# Side-chain changes in a minibinder against an archaeal RNA-binding protein

The surface this binder covers is mostly helical, with a hydrophobic patch alongside acidic side chains. It belongs to an RNA-binding protein from a Candidatus Bathyarchaeota archaeon, and the sequence used may be just one domain. All structures and binding effects here are computed predictions, not experimental findings.

Target sequence: MRKTDRKSRGDLPTVRIGKRGITPSLIKEILKNLKKTGIVKVRILKTGFKDHTAEEIAMNIAEATDSNVTKMIGHTFTLRKAKR

Starting 93-residue minibinder: MSRVERIVQRIIRVLDIIELVVGDTLKRVLRIARRLKRIGRRYLKKRDRKADRRVLREFKRGLKRIKKEKELDPFAGVLDRFLRELDRLLAEQ

This is the structural model for those sequences.
Amino acid sequence: MRKTDRKSRGDLPTVRIGKRGITPSLIKEILKNLKKTGIVKVRILKTGFKDHTAEEIAMNIAEATDSNVTKMIGHTFTLRKAKR
Amino acid sequence: MSRVERIVQRIIRVLDIIELVVGDTLKRVLRIARRLKRIGRRYLKKRDRKADRRVLREFKRGLKRIKKEKELDPFAGVLDRFLRELDRLLAEQ
Repeated sequence: MRKTDRKSRGDLPTVRIGKRGITPSLIKEILKNLKKTGIVKVRILKTGFKDHTAEEIAMNIAEATDSNVTKMIGHTFTLRKAKR
Repeated sequence: MSRVERIVQRIIRVLDIIELVVGDTLKRVLRIARRLKRIGRRYLKKRDRKADRRVLREFKRGLKRIKKEKELDPFAGVLDRFLRELDRLLAEQ
């Protein structure tokens, strides 16, 4: 039995926002995962907040990547590619 | 808040991210983005509905110019969506 092989068991691609904040490489990585799998989980490290709330960060990134925030728990949010 | 005010706010937030991504490499994009943000912030502060059509036209023109840059292909989707929303709002003026 290979339960660890199941994609849906929290194996979502995860991107982290650190002290450098929102960077070109962060946006490119999010877009890459959205294109590849349609979904990406983003974790905001303590140093990644700066002067923003988690909600502000999630909404701004979702808008910029043409995606929707489908889940938000603590300092982690999930983006799903917007339907066309 | 009006629909025009809401789209101006949304566009300003995306322009902030575009500026971070391009940095100093696309001075034309930076210049346009900063001009649009200045126009948008002044519009939001004054809250003068007589300026709705003008701000929509300025944003449409500026976003079309920004979209021409190949380096901004990752943002093509959000820019196209904003342009369609701006057109819809302009048709209602």

The binder presents helices 1 and 4. Its I17, V21 and F75 cover target I27, while R10, V14, V78, R81 and F82 gather around target E63. Each mutant is made from, and compared with, the best design so far, called the parent. Target residues are labelled as such, and all others are the binder's.

## V21L/R84K

V21 in helix 1 rests on target P24 and I27, and binder R84 in helix 4 sits near the like charge of target R84. In terms of predicted binding, V21L/R84K is a step backward from the parent. The mutant has no reliable placement on the target. Leucine may crowd the patch, and lysine keeps the positive charge, so it probably relieves little repulsion.

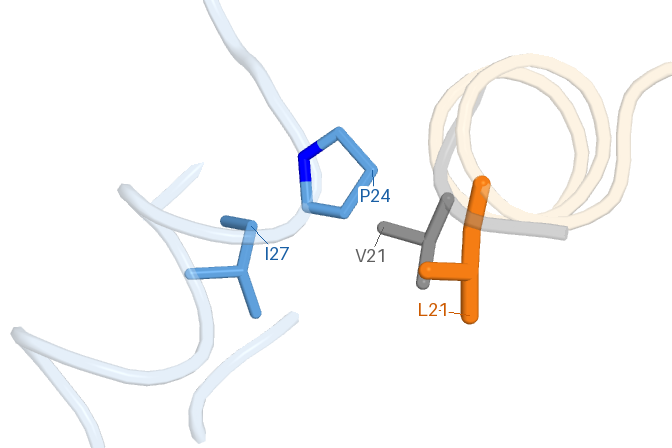
V21L laid onto the parent's pose, with the old side chain gray, the new one orange and target P24 and I27 blue. Dashes in these pictures mark polar contacts in a single prediction; a bond that most other predictions lack is treated as absent in the text.

## I17W/F75Y

I17 in helix 1 touches target I27, N60 and A64, while F75 reaches target I27 from helix 4. For I17W/F75Y, predicted affinity falls relative to the parent. No convincing bound arrangement emerges. Tryptophan could be too bulky here, or the tyrosine hydroxyl could be awkward to bury.

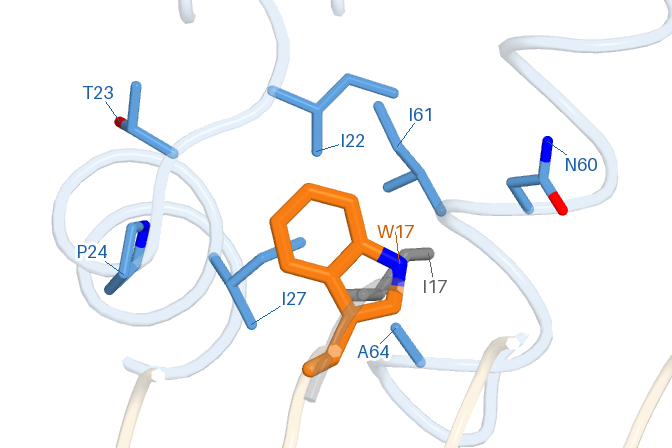
I17W among target residues including I22, I27, N60 and A64.

## R10V/R81I

R10 in helix 1 forms a salt bridge with target E63, and R81 in helix 4 pairs with target E63 and D66. If R10V/R81I goes ahead, the parent is expected to remain the better binder. The mutant's position is uncertain, but neither replacement can pair with a carboxylate, which is a plausible cost.

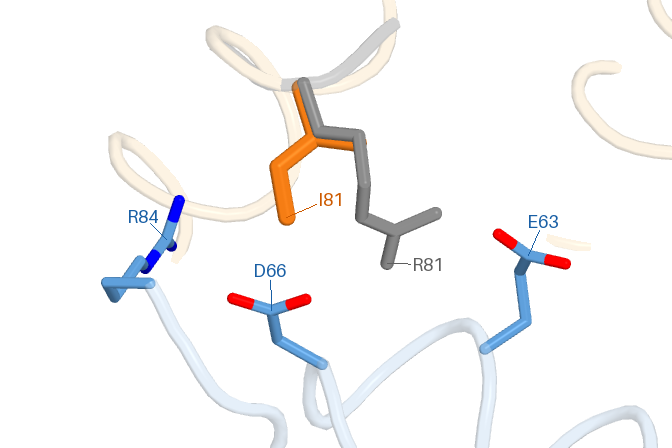
R81I laid onto the parent's pose beside target E63, D66 and R84.

## V78K/F82H

V78 and F82, both in helix 4, lie against target E63. Modelled binding puts V78K/F82H behind the parent, with no dependable contacts to inspect. Lysine near an acid sounds attractive, but its length, or the loss of phenylalanine's nonpolar face, may spoil the fit.

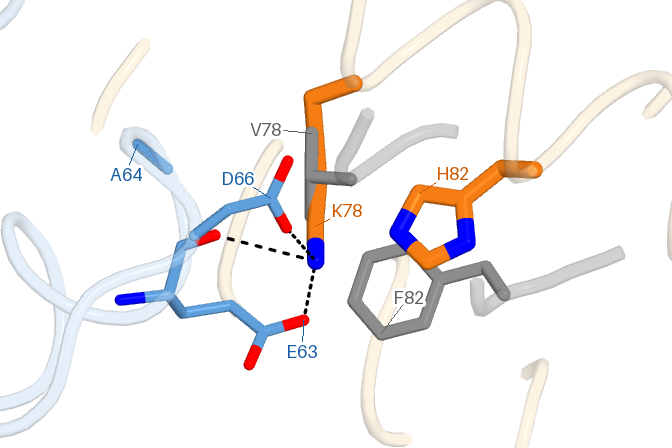
V78K/F82H with target E63, A64 and D66.

## V14I/R81Y

V14 in helix 1 leans on target E63, and R81 makes salt bridges to target E63 and D66. With V14I/R81Y, computed affinity drops below the parent's. The binding geometry is unresolved. Losing arginine's charge is one possible cause, and the extra bulk at position 14 is another.

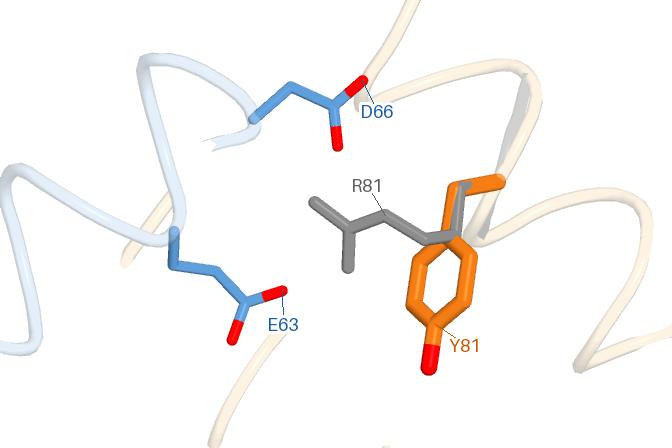
R81Y overlaid on the parent's pose near target E63 and D66.

## F75L/V78F

Along helix 4, F75 meets target I27 and V78 meets target E63. Making F75L/V78F leaves the parent as the better predicted binder. The mutant finds no well-defined seat. A phenyl ring may not fit where valine sits, though the leucine's share of the loss is unknown.

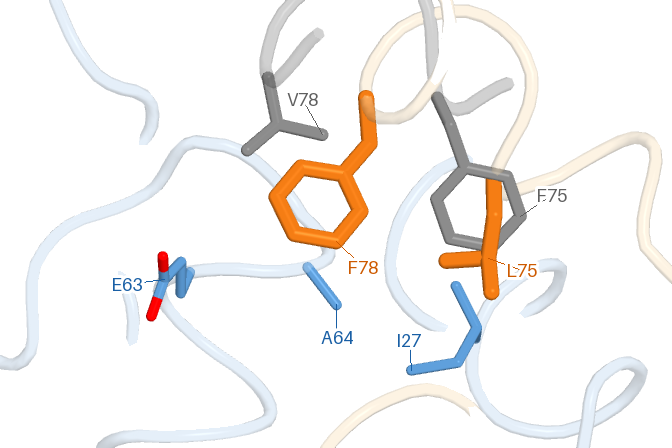
F75L/V78F with target I27, E63 and A64.

## R13D/F75Y

R13 in helix 1 only grazes target N60, and F75 contacts target I27. For predicted binding, R13D/F75Y is a setback from the parent, and its placement cannot be trusted. Aspartate may be unwelcome near an acidic surface. F75Y has now appeared in two weaker mutants, but never alone.

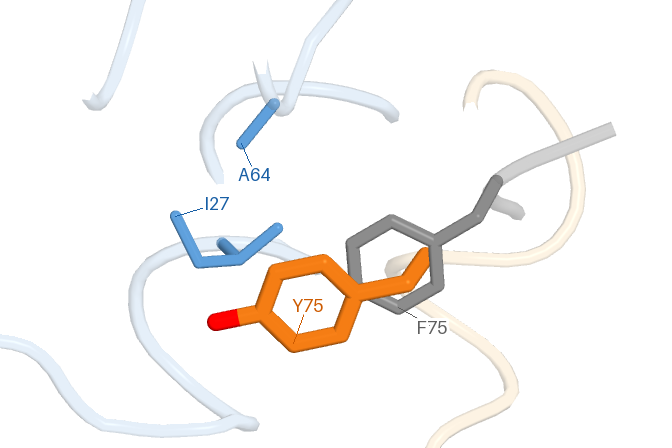
F75Y beside target I27 and A64.

## R13V/P74F

R13 makes only glancing contact with target N60, as P74 in helix 4 does with target L31. The expected affinity of R13V/P74F falls relative to the parent. There is no clear interface to explain it. Valine is a poorer helix former than arginine, and proline may help shape the start of helix 4.

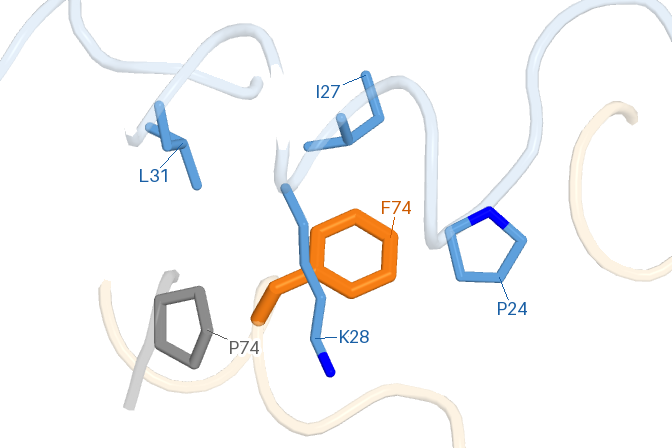
P74F with target P24, I27, K28 and L31.

## L44V/V78T

L44 in helix 2 has no lasting target contact, while V78 presses against target E63. If L44V/V78T goes ahead, the parent is predicted to be outperformed by a wide margin.

T78 hydrogen-bonds to the target backbone at E63, A64 and D66. V14 gains target A64, and L20 takes over from V21 on target P24. Threonine keeps roughly valine's shape while adding a hydroxyl, which likely suits this exposed backbone, although L44V could contribute through the fold. Both changes carry forward into the new parent.

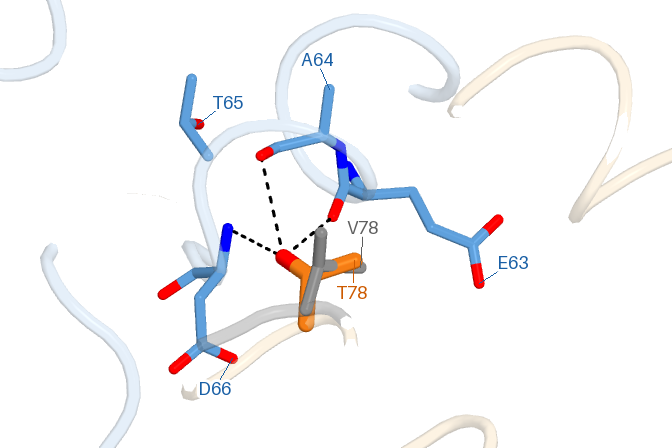
V78T with target E63, A64, T65 and D66.

## R10Y/I17V

R10 lies along target E63 and pairs with its charge, and I17 covers target I27 and A64. In terms of modelled binding, R10Y/I17V is a large step back from the parent. No credible docking remains. Tyrosine cannot keep the salt bridge and valine fills less space, so either could be responsible.

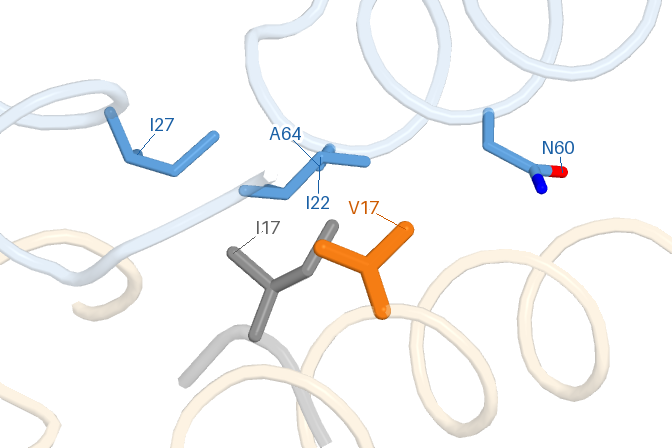
I17V with target I22, I27, N60 and A64.

## K70P/E71I

K70 and E71 sit in the loop before helix 4, neither in steady contact with the target. For K70P/E71I, predicted affinity rises sharply over the parent's.

The binder shifts, and I71 settles on target P24. R13 trades its hydrogen bond to target N60 for packing against target N60 and E63. Meanwhile, I17 leaves target I27 and A64, and R10 approaches the like charge of target R84. Isoleucine plausibly gives the target's proline ring a nonpolar partner, while P70 may stiffen the loop. Their effects cannot be separated, and both pass into the new parent.

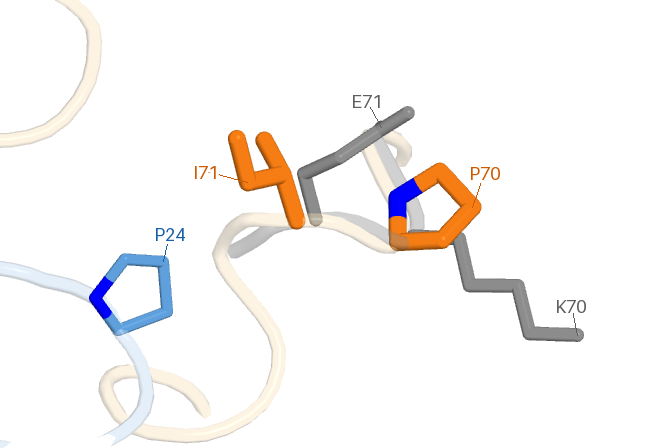
K70P/E71I near target P24, with the old binder laid onto the new pose.

## R10Y/D16H

R10 holds its salt bridge with target E63 despite the nearby target R84, and D16 in helix 1 touches target H52. With R10Y/D16H made, the parent is expected to be by far the better binder. The mutant cannot be placed with confidence. A second large loss involving R10Y suggests that the salt bridge outweighs the repulsion, though D16H may also hurt.

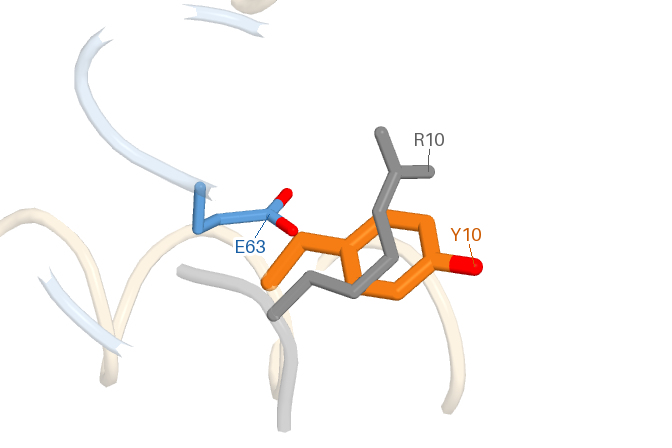
R10Y beside target E63.

## R13Y/D16N

R13 lies across target N60 and E63, and D16 rests on target H52. Computed binding places R13Y/D16N far behind the parent.

The binder moves, leaving Y13 on target N60 and N16 without a steady partner. V14 loses target E63, I17 exchanges target I22 for target I27 and A64, and L20 gains target P24. The original charged pair may help position helix 1, perhaps also stabilizing it across a helical turn.

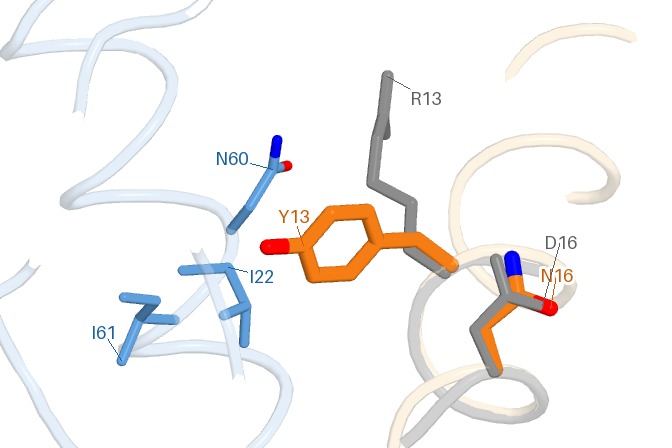
R13Y/D16N with target I22, N60 and I61, the old binder laid onto the new pose.

## V14I/I17V

V14 contacts target E63 and A64, while I17 nestles against target I22, N60 and I61. For V14I/I17V, modelled affinity falls steeply from the parent's.

I14 keeps the same partners, but V17 touches target N60 and A64 and no longer reaches the isoleucines. R13 also loses target N60, and L20 loses target F49. The likely lesson is that position 17 needs its hydrophobic reach, and an extra carbon a turn away does not replace it.

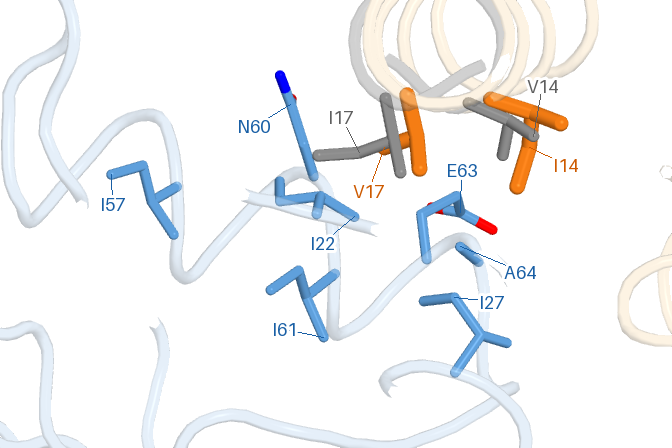
V14I/I17V with target residues including I22, N60, I61, E63 and A64.

## L20S/F75L

L20 in helix 1 sits against target F49 and H52, and F75 against target I27 and A64. If L20S/F75L goes ahead, the parent is predicted to be outperformed.

S20 hydrogen-bonds to the backbone of target I22, and L75 retains target A64. D16 gains a hydrogen bond to target N60, I17 adds target A64, and R10 is no longer close to target R84. Smaller side chains may let the helices seat better. F75L also appears in the weaker F75L/V78F, so its value may depend on context, or serine may supply the gain. This mutant becomes the parent.

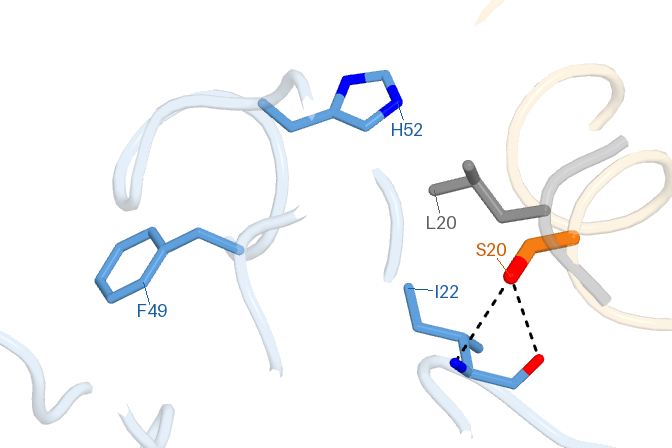
L20S with target I22, F49 and H52.

## R3K/I12V

R3 and I12 belong to helix 1, and neither consistently touches the target. In terms of predicted binding, R3K/I12V is neither a gain nor a loss. The replacements are conservative and also stay off the interface, which probably explains the tie. The parent is kept.

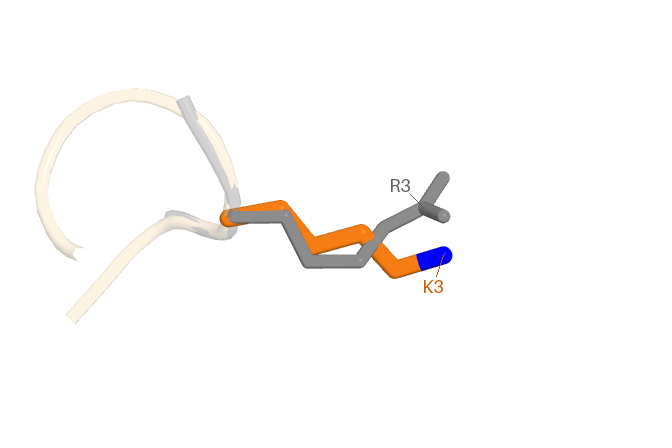
R3K, with no target residue close enough to draw.

## I17A/S20I

I17 now fits among target I22, I27, N60, I61 and A64, and S20 bonds to the backbone of target I22. For I17A/S20I, expected affinity drops far below the parent's.

A17 merely brushes target N60 and A64. I20 touches target I22 and H52 but has no hydroxyl for the hydrogen bond. R13 and D16 lose their interactions with target N60, and V14 loses target A64. New packing at the edge apparently cannot make up for hollowing out the centre and giving up polar contacts.

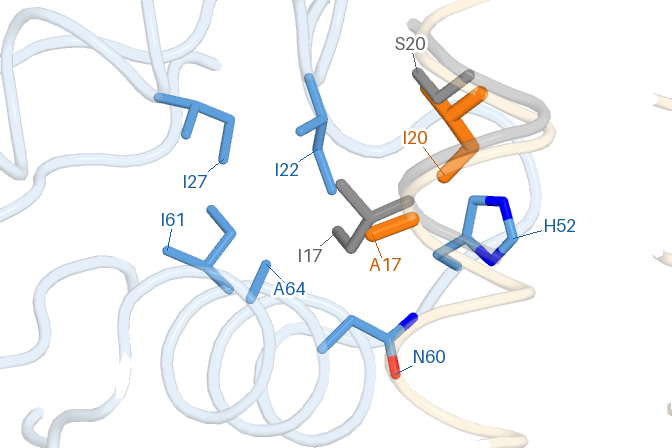
I17A/S20I with target I22, I27, H52, N60, I61 and A64.

## S20Y/V21W

S20 engages the backbone of target I22, and neighbouring V21 covers target I22, T23 and P24. Making S20Y/V21W leaves the parent as much the better predicted binder.

Y20 hydrogen-bonds to the backbone of target R20. W21 keeps valine's partners, adds target I27 and bonds to the backbone of target I22. However, D16 loses its hydrogen bond to target N60, and I17 loses target I61 and A64. The large rings may make their own contacts while propping helix 1 away from more valuable ones.

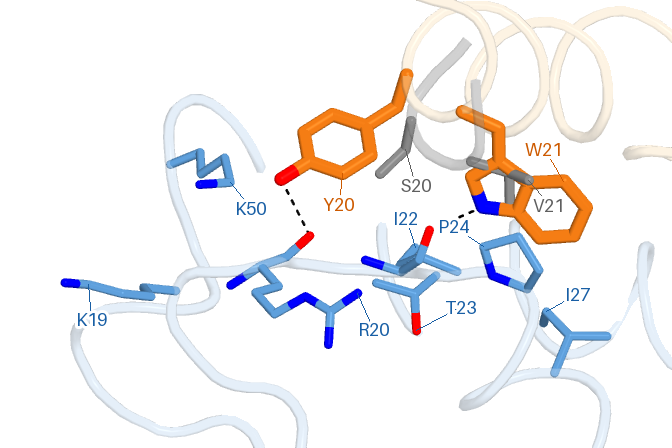
S20Y/V21W with target residues including R20, I22, T23, P24 and I27.

## I12V/R53K

I12 in helix 1 and R53 in helix 3 have no persistent target partners. Modelled binding puts I12V/R53K level with the parent. Neither new residue engages the target, and such mild changes presumably leave the fold intact. They are not carried forward.

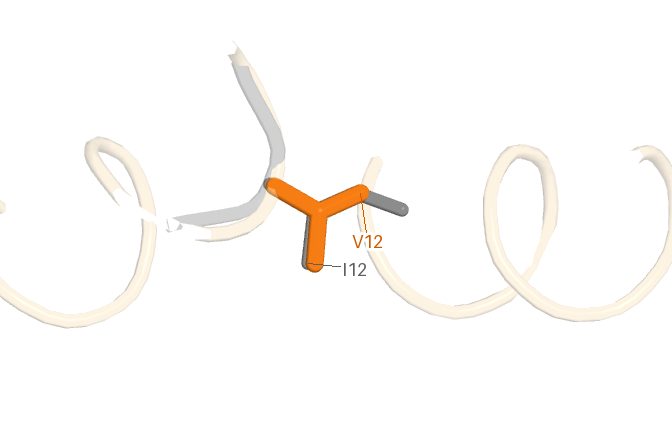
I12V, with no target residue near enough to show.

## The best design and what the target wants

The best design overall carries L20S/L44V/K70P/E71I/F75L/V78T and is predicted to bind far better than the starting one.

Its sequence: MSRVERIVQRIIRVLDIIESVVGDTLKRVLRIARRLKRIGRRYVKKRDRKADRRVLREFKRGLKRIKKEPILDPLAGTLDRFLRELDRLLAEQ

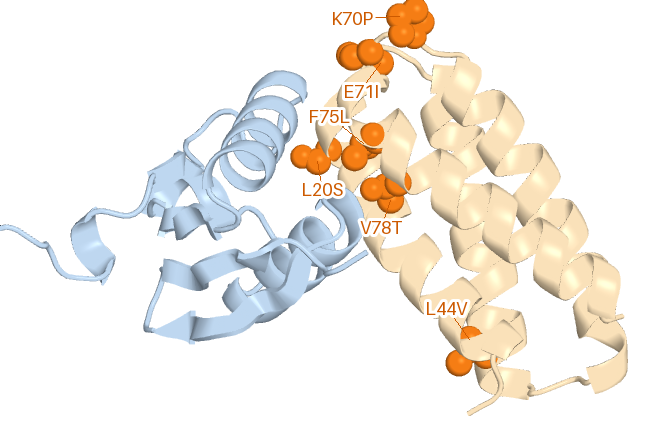
The whole final complex, with the target pale blue, the binder pale orange and side chains that differ from the start as orange spheres.

Because the changes come in pairs, preferences at single positions are inferences. The predictions favor a hydrophobic centre of moderately sized side chains: isoleucine at binder position 17, reaching target I22, I27, I61 and A64, flanked by V14 and V21. I71 and P74 extend the cover over target P24, while L75 rests on target A64 and F82 on target E63.

Around that centre, they favor small hydroxyl side chains where target backbone is available, with S20 at target I22 and T78 at target A64. They also favor keeping R10 and R81 opposite target E63 and D66, and R13 and D16 beside target N60.

Conservative changes away from the interface make little predicted difference. The moves to avoid, by these predictions, are shrinking or greatly enlarging I17, removing the salt-bridging arginines, and putting bulky side chains at binder positions 20, 21 or 78.